The target is a bacterial excinuclease ATPase subunit.

Target sequence: MKKLLVLAGVCALALNLSARDDVHHFSIEEALSSPKAKGVLDPNIKLSFGSGTKGGIIKSGLTANKKTNAFNKSDKEACEWAFLSAVKTFQERAVKEGGTRVVNLTGYYKKQPFDSKTQFQCGAGALMAGVTLKGDIAK

Starting minibinder sequence: QSARERRERAAALRAFERFTDEFLEKHEDATRSEGERAFREYFRRLDLPNTPAMRAFIGEMLEAFLRFMDPDQ

Modelled complex:
């Protein structure tokens, strides 16, 4: 009964707040098909992850570096929010540029390339999580 | 570590949660300098103990926050 309060206090004391930076790789498909994605993503702007798209590019080499509060969230939940925020930023930029697609979406966390069609990379600590994406706007 | 100290740290963590939720909602592309200024202003107004232990704890929270802000450029 009162054991949960003691454990919560001990957990708060045991946090090494500034030291943790775990790098995770999570499923893109799972994040994009999640309930939280419905309220964030623009279904009219197509997304293509991984390098290799060459045609139709109207703006290239863009980045989005998004972060979220990770307090009282699992690393996966915090990372999915940061990822969706970065994707949303690219979709908004596509609309602004007159594009219909965001392509060549790859990871760029701490300037390290991560080229995957199935996973996104996220850094997570006790209090913050972040995702950096590179990508291009296309028609 | 006393029960009072645990409660004070919990209050600081709740303040951190409020600050980051509000700040990130309004400042999508904040830099380290912008984030540090906002953090220090927010925490300066709080009624938290002014002890070396609390200052160190708030400093750890600031460093954790800033490692995710964009560089100043």
């Amino acid at each position: 009964m009162k054991k949960l309060l003691v454990l919560a206090g001990v957990c708060a004391l045991a946090l090494n707040l500034s030291a943790r930076d775990d790098v995770h790789h999570f499923s893109i498909e799972e994040a994009l098909s999640s309930p939280k994605a419905k309220g964030v993503l623009d279904p009219n702007i197509k997304l293509s992850f991984g390098s290799g798209t060459k045609g139709g590019i109207i703006k290239s080499g863009l980045t989005a570096n998004k972060k979220t509060n990770a307090f009282n969230k699992s690393d996966k939940e915090a990372c999915e929010w940061a990822f969706l925020s970065a994707v949303k930023t690219f979709q908004e930029r596509a609309v602004k540029e007159g594009g219909t697609r965001v392509v060549n979406l790859t990871g760029y966390y701490k300037k390290q390339p991560f080229d995957s069609k199935t996973q996104f990379q996220c850094g997570a600590g006790a209090l913050m999580a972040g995702v950096t994406l590179k990508g291009d706007i296309a028609k | 570590q006393s029960a009072r100290e645990r409660r004070e740290r919990a209050a600081a963590l709740r303040a951190f949660e409020r600050f980051t939720d509000e700040f990130l909602e309004k400042h999508e592309d904040a830099t380290r300098s912008e984030g540090e200024r906002a953090f220090r202003e927010y925490f300066r107004r709080l009624d938290l103990p002014n002890t070396p232990a609390m200052r160190a704890f708030i400093g750890e929270m600031l460093e954790a926050f800033l490692r995710f802000m964009d560089p100043d450029q």

All structures and binding outcomes here are computed predictions, not measurements.

The first design, E60Q, leaves predicted affinity essentially unchanged. In helix 3 of the binder, glutamate and glutamine both rest against target L17, which suggests that this contact does not need the charge. The starting sequence remains the current lead.

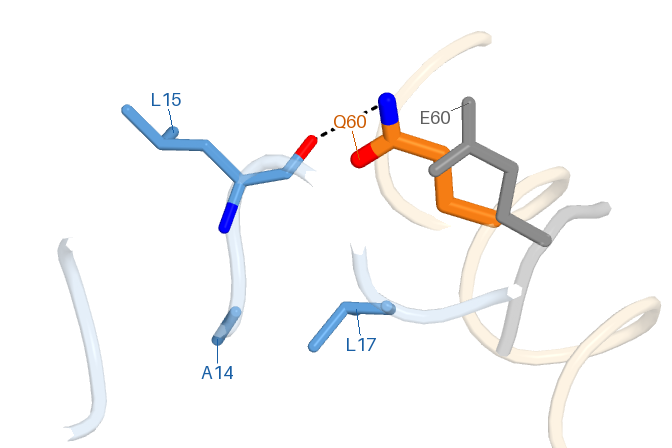
E60Q near target A14, L15 and L17, with the old side chain in gray, the new one in orange and target residues in blue. In every panel, a dashed line is a polar contact in that particular model; the description keeps to bonds found in a majority of the models.

A64V, also in helix 3, is predicted to weaken binding. The binder's alanine sits against target L127, whereas the valine design cannot be placed reliably. A side chain that branches next to the backbone may fit poorly here.

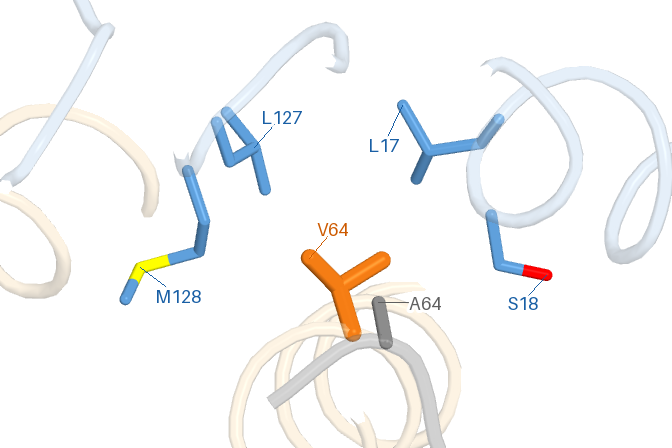
A64V with target L17, S18, L127 and M128.

In helix 1, L13F brings a large predicted loss. The leucine lies against target F71, and with phenylalanine no dependable binding geometry emerges. The contact may suit a flexible aliphatic group better than a rigid ring.

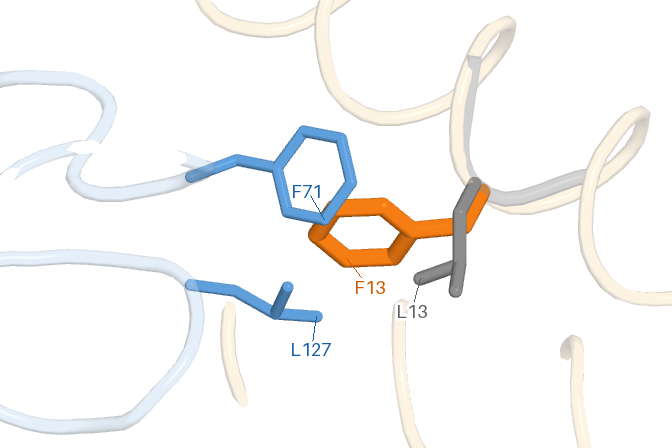
L13F laid onto the earlier design's pose, beside target F71 and L127.

M69W, in the loop after helix 3, ranks level with the current lead and is not kept. Either side chain contacts target K67. Binder D72 gains a salt bridge to target K111 while binder T20 loses its hydrogen bond to target N69, and such shifts may offset one another.

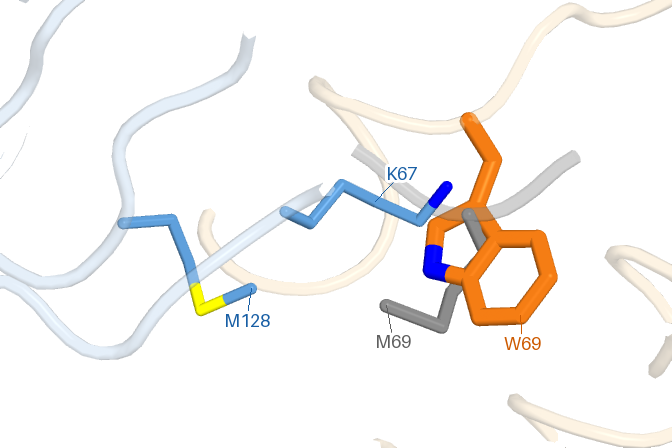
M69W beside target K67 and M128.

A64N is predicted to strengthen binding greatly, and this design becomes the current lead. Asparagine keeps alanine's contact with target L127, while binder L24 gains target M128 and binder F68 leaves target K67. A small amide could suit the polar backbone of the nearby target loops, but these contacts do not explain the size of the gain.

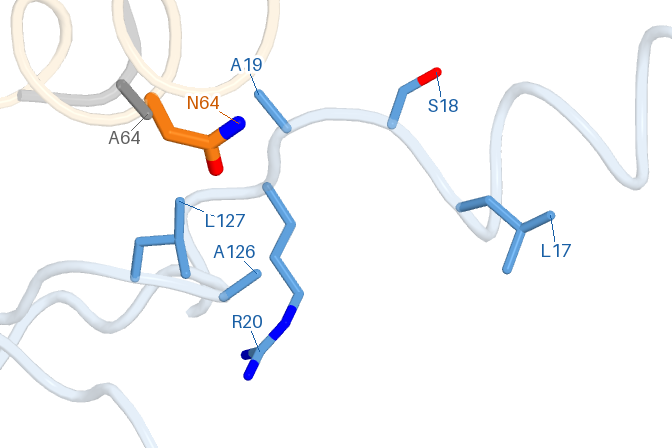
A64N among target L17, S18, A19, R20, A126 and L127.

With F68I, at the end of helix 3, predicted affinity falls sharply. The phenylalanine covers target G123, A124, G125, M128 and A129, a surface made mostly of small residues where a flat ring can approach the backbone. The isoleucine design has no reliable placement, perhaps because a branched chain cannot cover this patch.

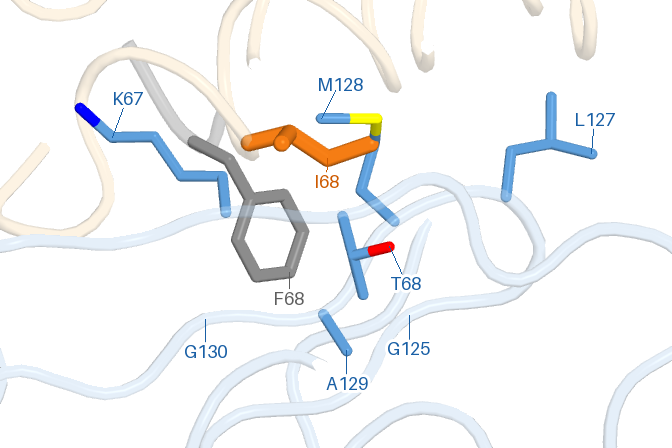
F68I laid onto the earlier design's pose, with target K67, G125, M128, A129 and G130.

F68K also ranks far lower than the current lead, and its position on the target is uncertain. Lysine replaces the ring with a narrow, charged chain, probably a poor match for the largely nonpolar surface around target M128.

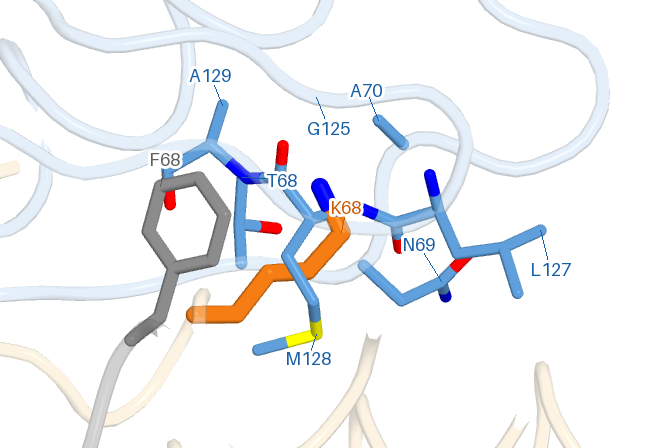
F68K laid onto the earlier design's pose, with target T68, G125, L127, M128 and A129.

L24E, in helix 1, is predicted to diminish binding substantially. Leucine touches target K67, T68 and M128. Glutamate forms salt bridges with target K66 and K67 but gives up T68 and M128, and binder E28 loses its backbone hydrogen bond to target K67. The new charge pairs apparently cannot make up for the lost fit.

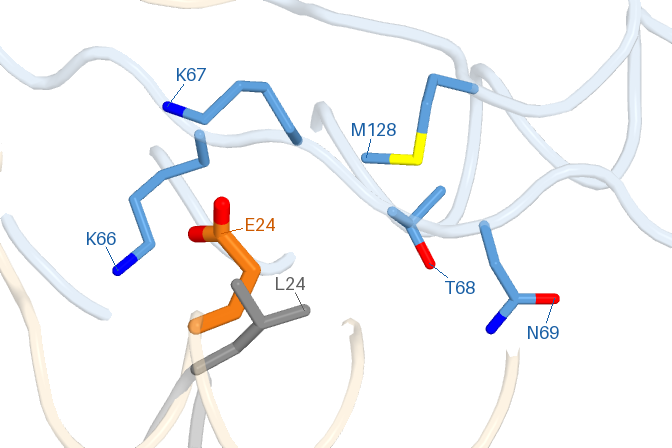
L24E with target K66, K67, T68, N69 and M128.

A large predicted loss follows from F68L. Leucine holds on to target M128 and A129 and reaches target K67 and Y109, but leaves the G123 to G125 stretch that the ring covers. Taken with the isoleucine and lysine designs, this suggests that the site needs the ring's shape as well as its hydrophobicity.

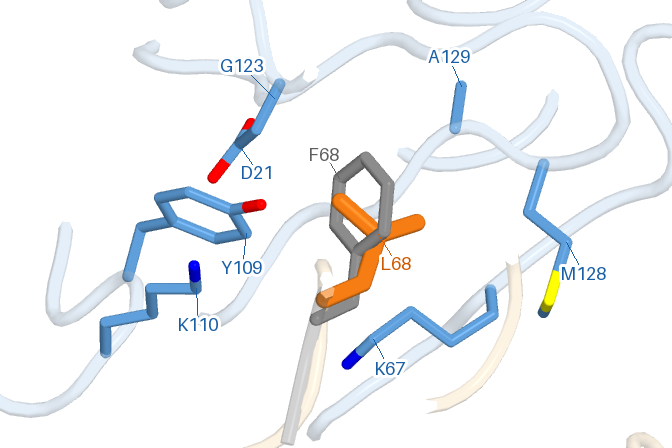
F68L with target K67, Y109, G123, M128 and A129, the old binder laid onto the new pose.

L13H is predicted to weaken binding severely. A polar ring replaces the leucine beside target F71, and the resulting complex cannot be modelled with confidence. Histidine and phenylalanine differ in polarity yet fare alike, so shape is a plausible common cause.

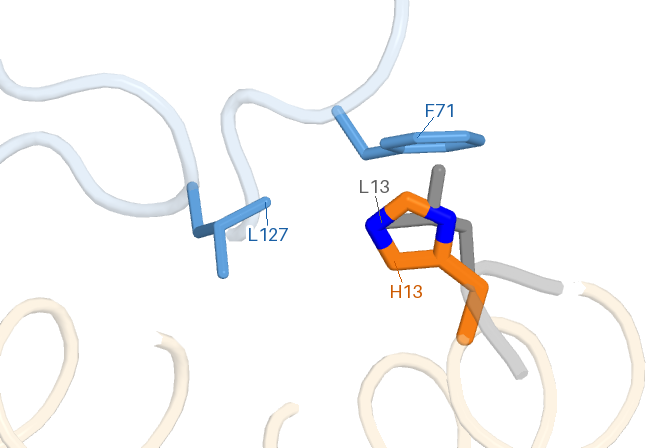
L13H beside target F71 and L127.

E28Y, in the loop after helix 1, ranks much lower. Glutamate lies along target K66, and its backbone donates or accepts a hydrogen bond with target K67. Tyrosine preserves that bond but loses the K66 contact, suggesting that a flexible acidic side chain is better suited to this lysine-bearing strand.

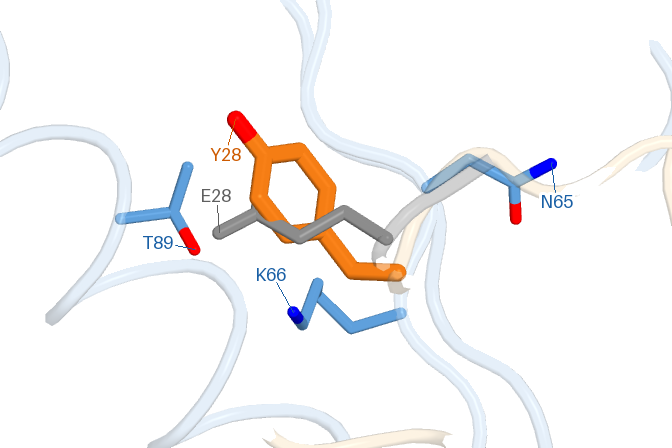
E28Y near target N65, K66 and T89.

E17M makes no appreciable difference to predicted affinity and is not carried forward. The helix 1 glutamate only grazes target N69 and F71, while methionine settles against both. Binder E63 also gains target A19, and binder R67 and F68 gain target D21, so added contacts alone need not raise a design's rank.

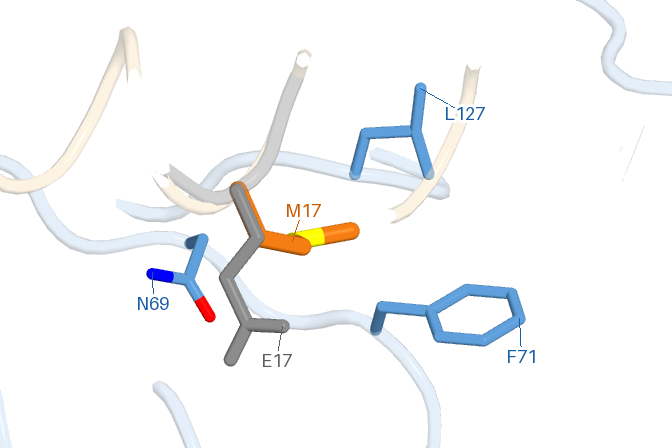
E17M with target N69, F71 and L127, the old binder laid onto the new pose.

Predicted affinity falls steeply with N64R. Arginine retains target L127, adds target S18 and A19, and forms hydrogen bonds to the target backbone at L17 and S18. However, binder L24 loses target M128, binder F68 loses target A124, and binder E28 loses its backbone bond to target K67. The long side chain may win its local contacts by shifting the rest of the interface.

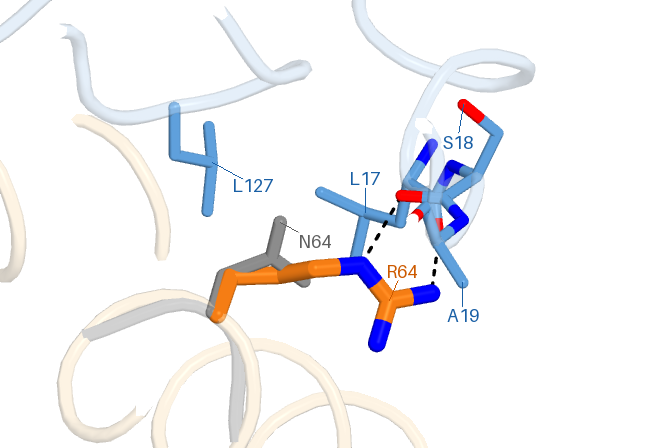
N64R with target L17, S18, A19 and L127, the old binder laid onto the new pose.

L24I gives a predicted loss. Isoleucine still meets target K67 but, like glutamate, misses target T68 and M128. Because the isomers are similarly hydrophobic, leucine's advantage probably comes from branching farther from the backbone.

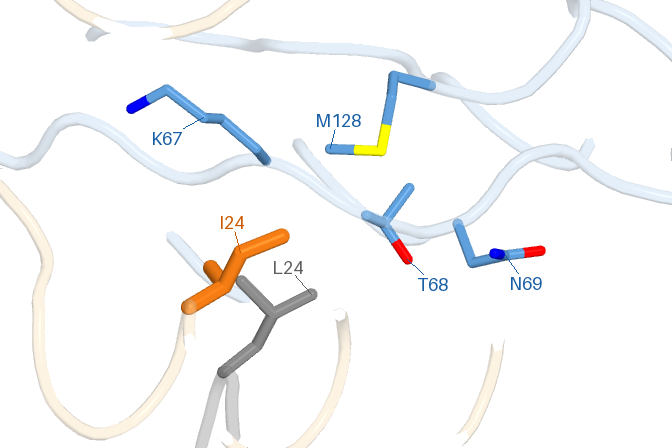
L24I with target K67, T68, N69 and M128.

R67W, in helix 3, ranks lower than the current lead. Arginine only brushes target A19, R20, D21 and K110, whereas tryptophan presses against D21 and K110, with a hydrogen bond to the former and a backbone hydrogen bond to the latter. These local contacts do not explain the result. Binder L24 again loses target M128, which may reflect the cost of accommodating the bulky ring.

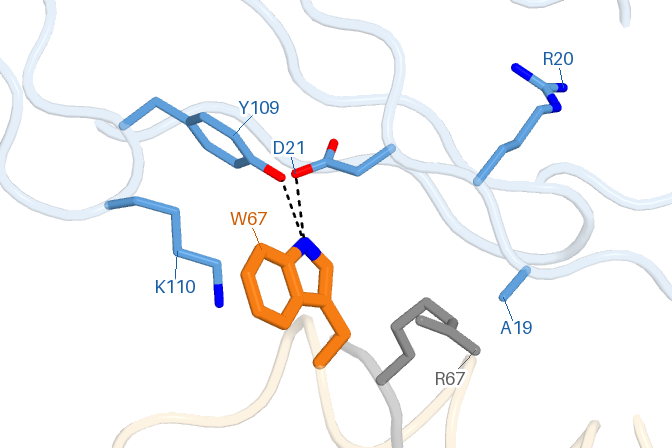
R67W among target A19, R20, D21, Y109 and K110.

E28I is predicted to diminish binding greatly. Isoleucine makes only a glancing contact with target N65, losing both the K66 contact and the backbone bond to K67, and binder L24 parts from target M128. As with tyrosine, removing the acid may loosen this loop's hold on the strand.

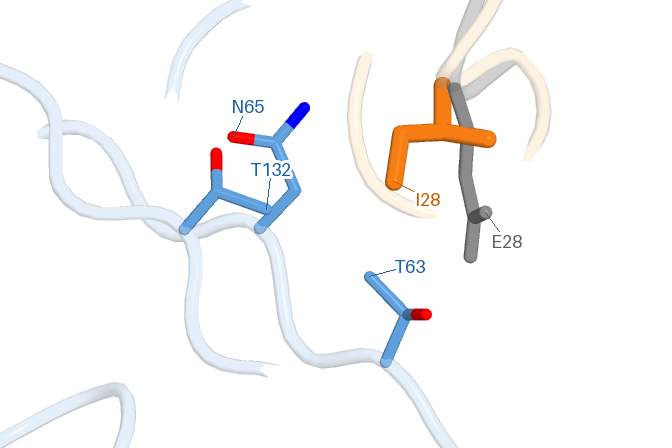
E28I with target T63, N65 and T132, the old binder laid onto the new pose.

R9Q, in helix 1, yields a predicted gain and joins A64N in the current lead. Neither side chain touches the target consistently. Elsewhere, binder F68 gains target D21 and binder L24 loses target T68, changes that offer no clear explanation.

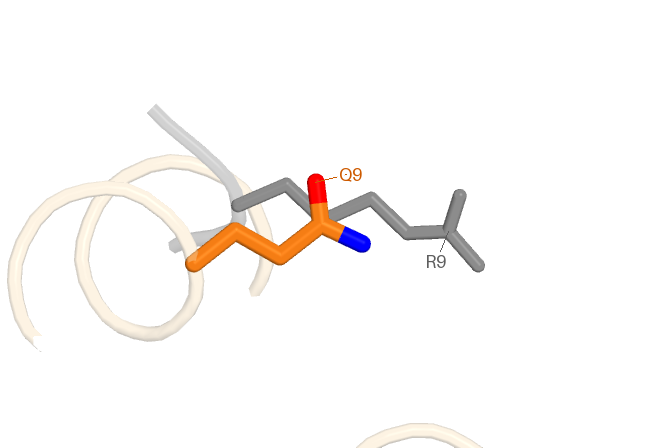
R9Q, with no target residue close enough to be drawn.

R67L is predicted to boost binding strongly and is kept. In the current lead, arginine lies against target A19, R20 and D21 and makes a backbone hydrogen bond to target K110. Leucine preserves all of these, and binder F68 gains a backbone hydrogen bond to target K67. Leucine may help by removing a positive charge near target R20 and K110 without adding tryptophan's bulk.

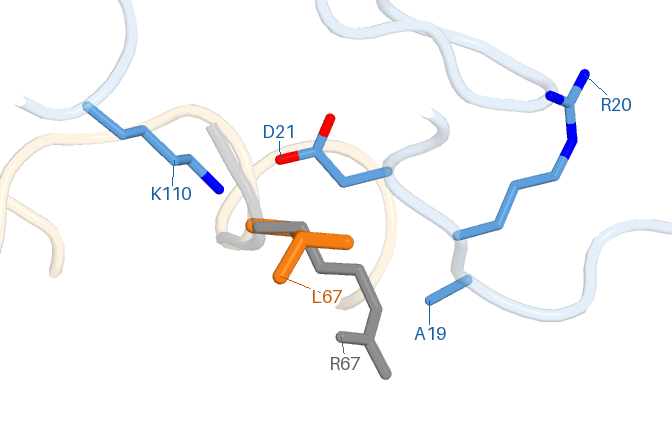
R67L among target A19, R20, D21 and K110.

The best design overall is R9Q/A64N/R67L, which ranks far higher than the start and has a confidently predicted interface.

Final sequence: QSARERREQAAALRAFERFTDEFLEKHEDATRSEGERAFREYFRRLDLPNTPAMRAFIGEMLENFLLFMDPDQ

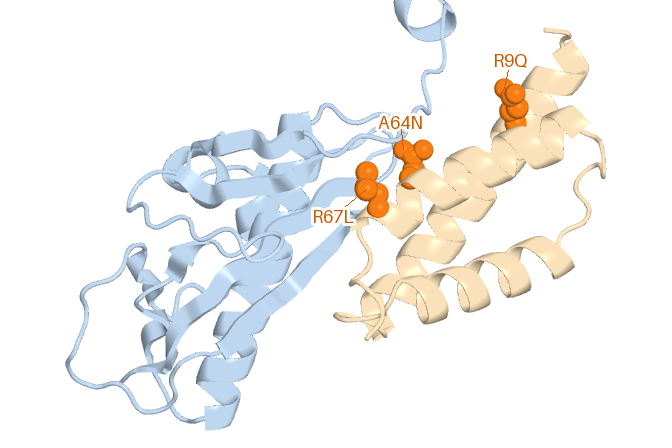
The whole final complex, with the target in pale blue, the binder in pale orange and the side chains that differ from the start as orange spheres.

The predictions favor a binder that surrounds target L127 and M128 with nonpolar side chains, here F16, L24, M61, F65 and F68, although only L24 and F68 among these are varied. At binder position 68 they prefer phenylalanine, lying across target G123 to G125, over isoleucine, leucine or lysine. They favor leucine at position 13, against target F71, over either ring tried, and leucine at position 24, reaching target M128, over isoleucine or glutamate. At position 28, beside the target strand from N65 to K67, glutamate ranks well above tyrosine or isoleucine.

Facing the target loop from L17 to D21, the predictions favor side chains of moderate size. Binder position 64 does best with asparagine, which in the final model touches target L127 and forms a hydrogen bond to the backbone of target L17, while valine and arginine are disfavored. Position 67 prefers leucine to arginine or tryptophan. Elsewhere, glutamine is favored at position 9 for unclear reasons, and positions 17, 60 and 69 tolerate the edits tried. The predictions argue against adding local salt bridges or hydrogen bonds at the cost of the contact between binder L24 and target M128, or of the backbone bond between binder E28 and target K67.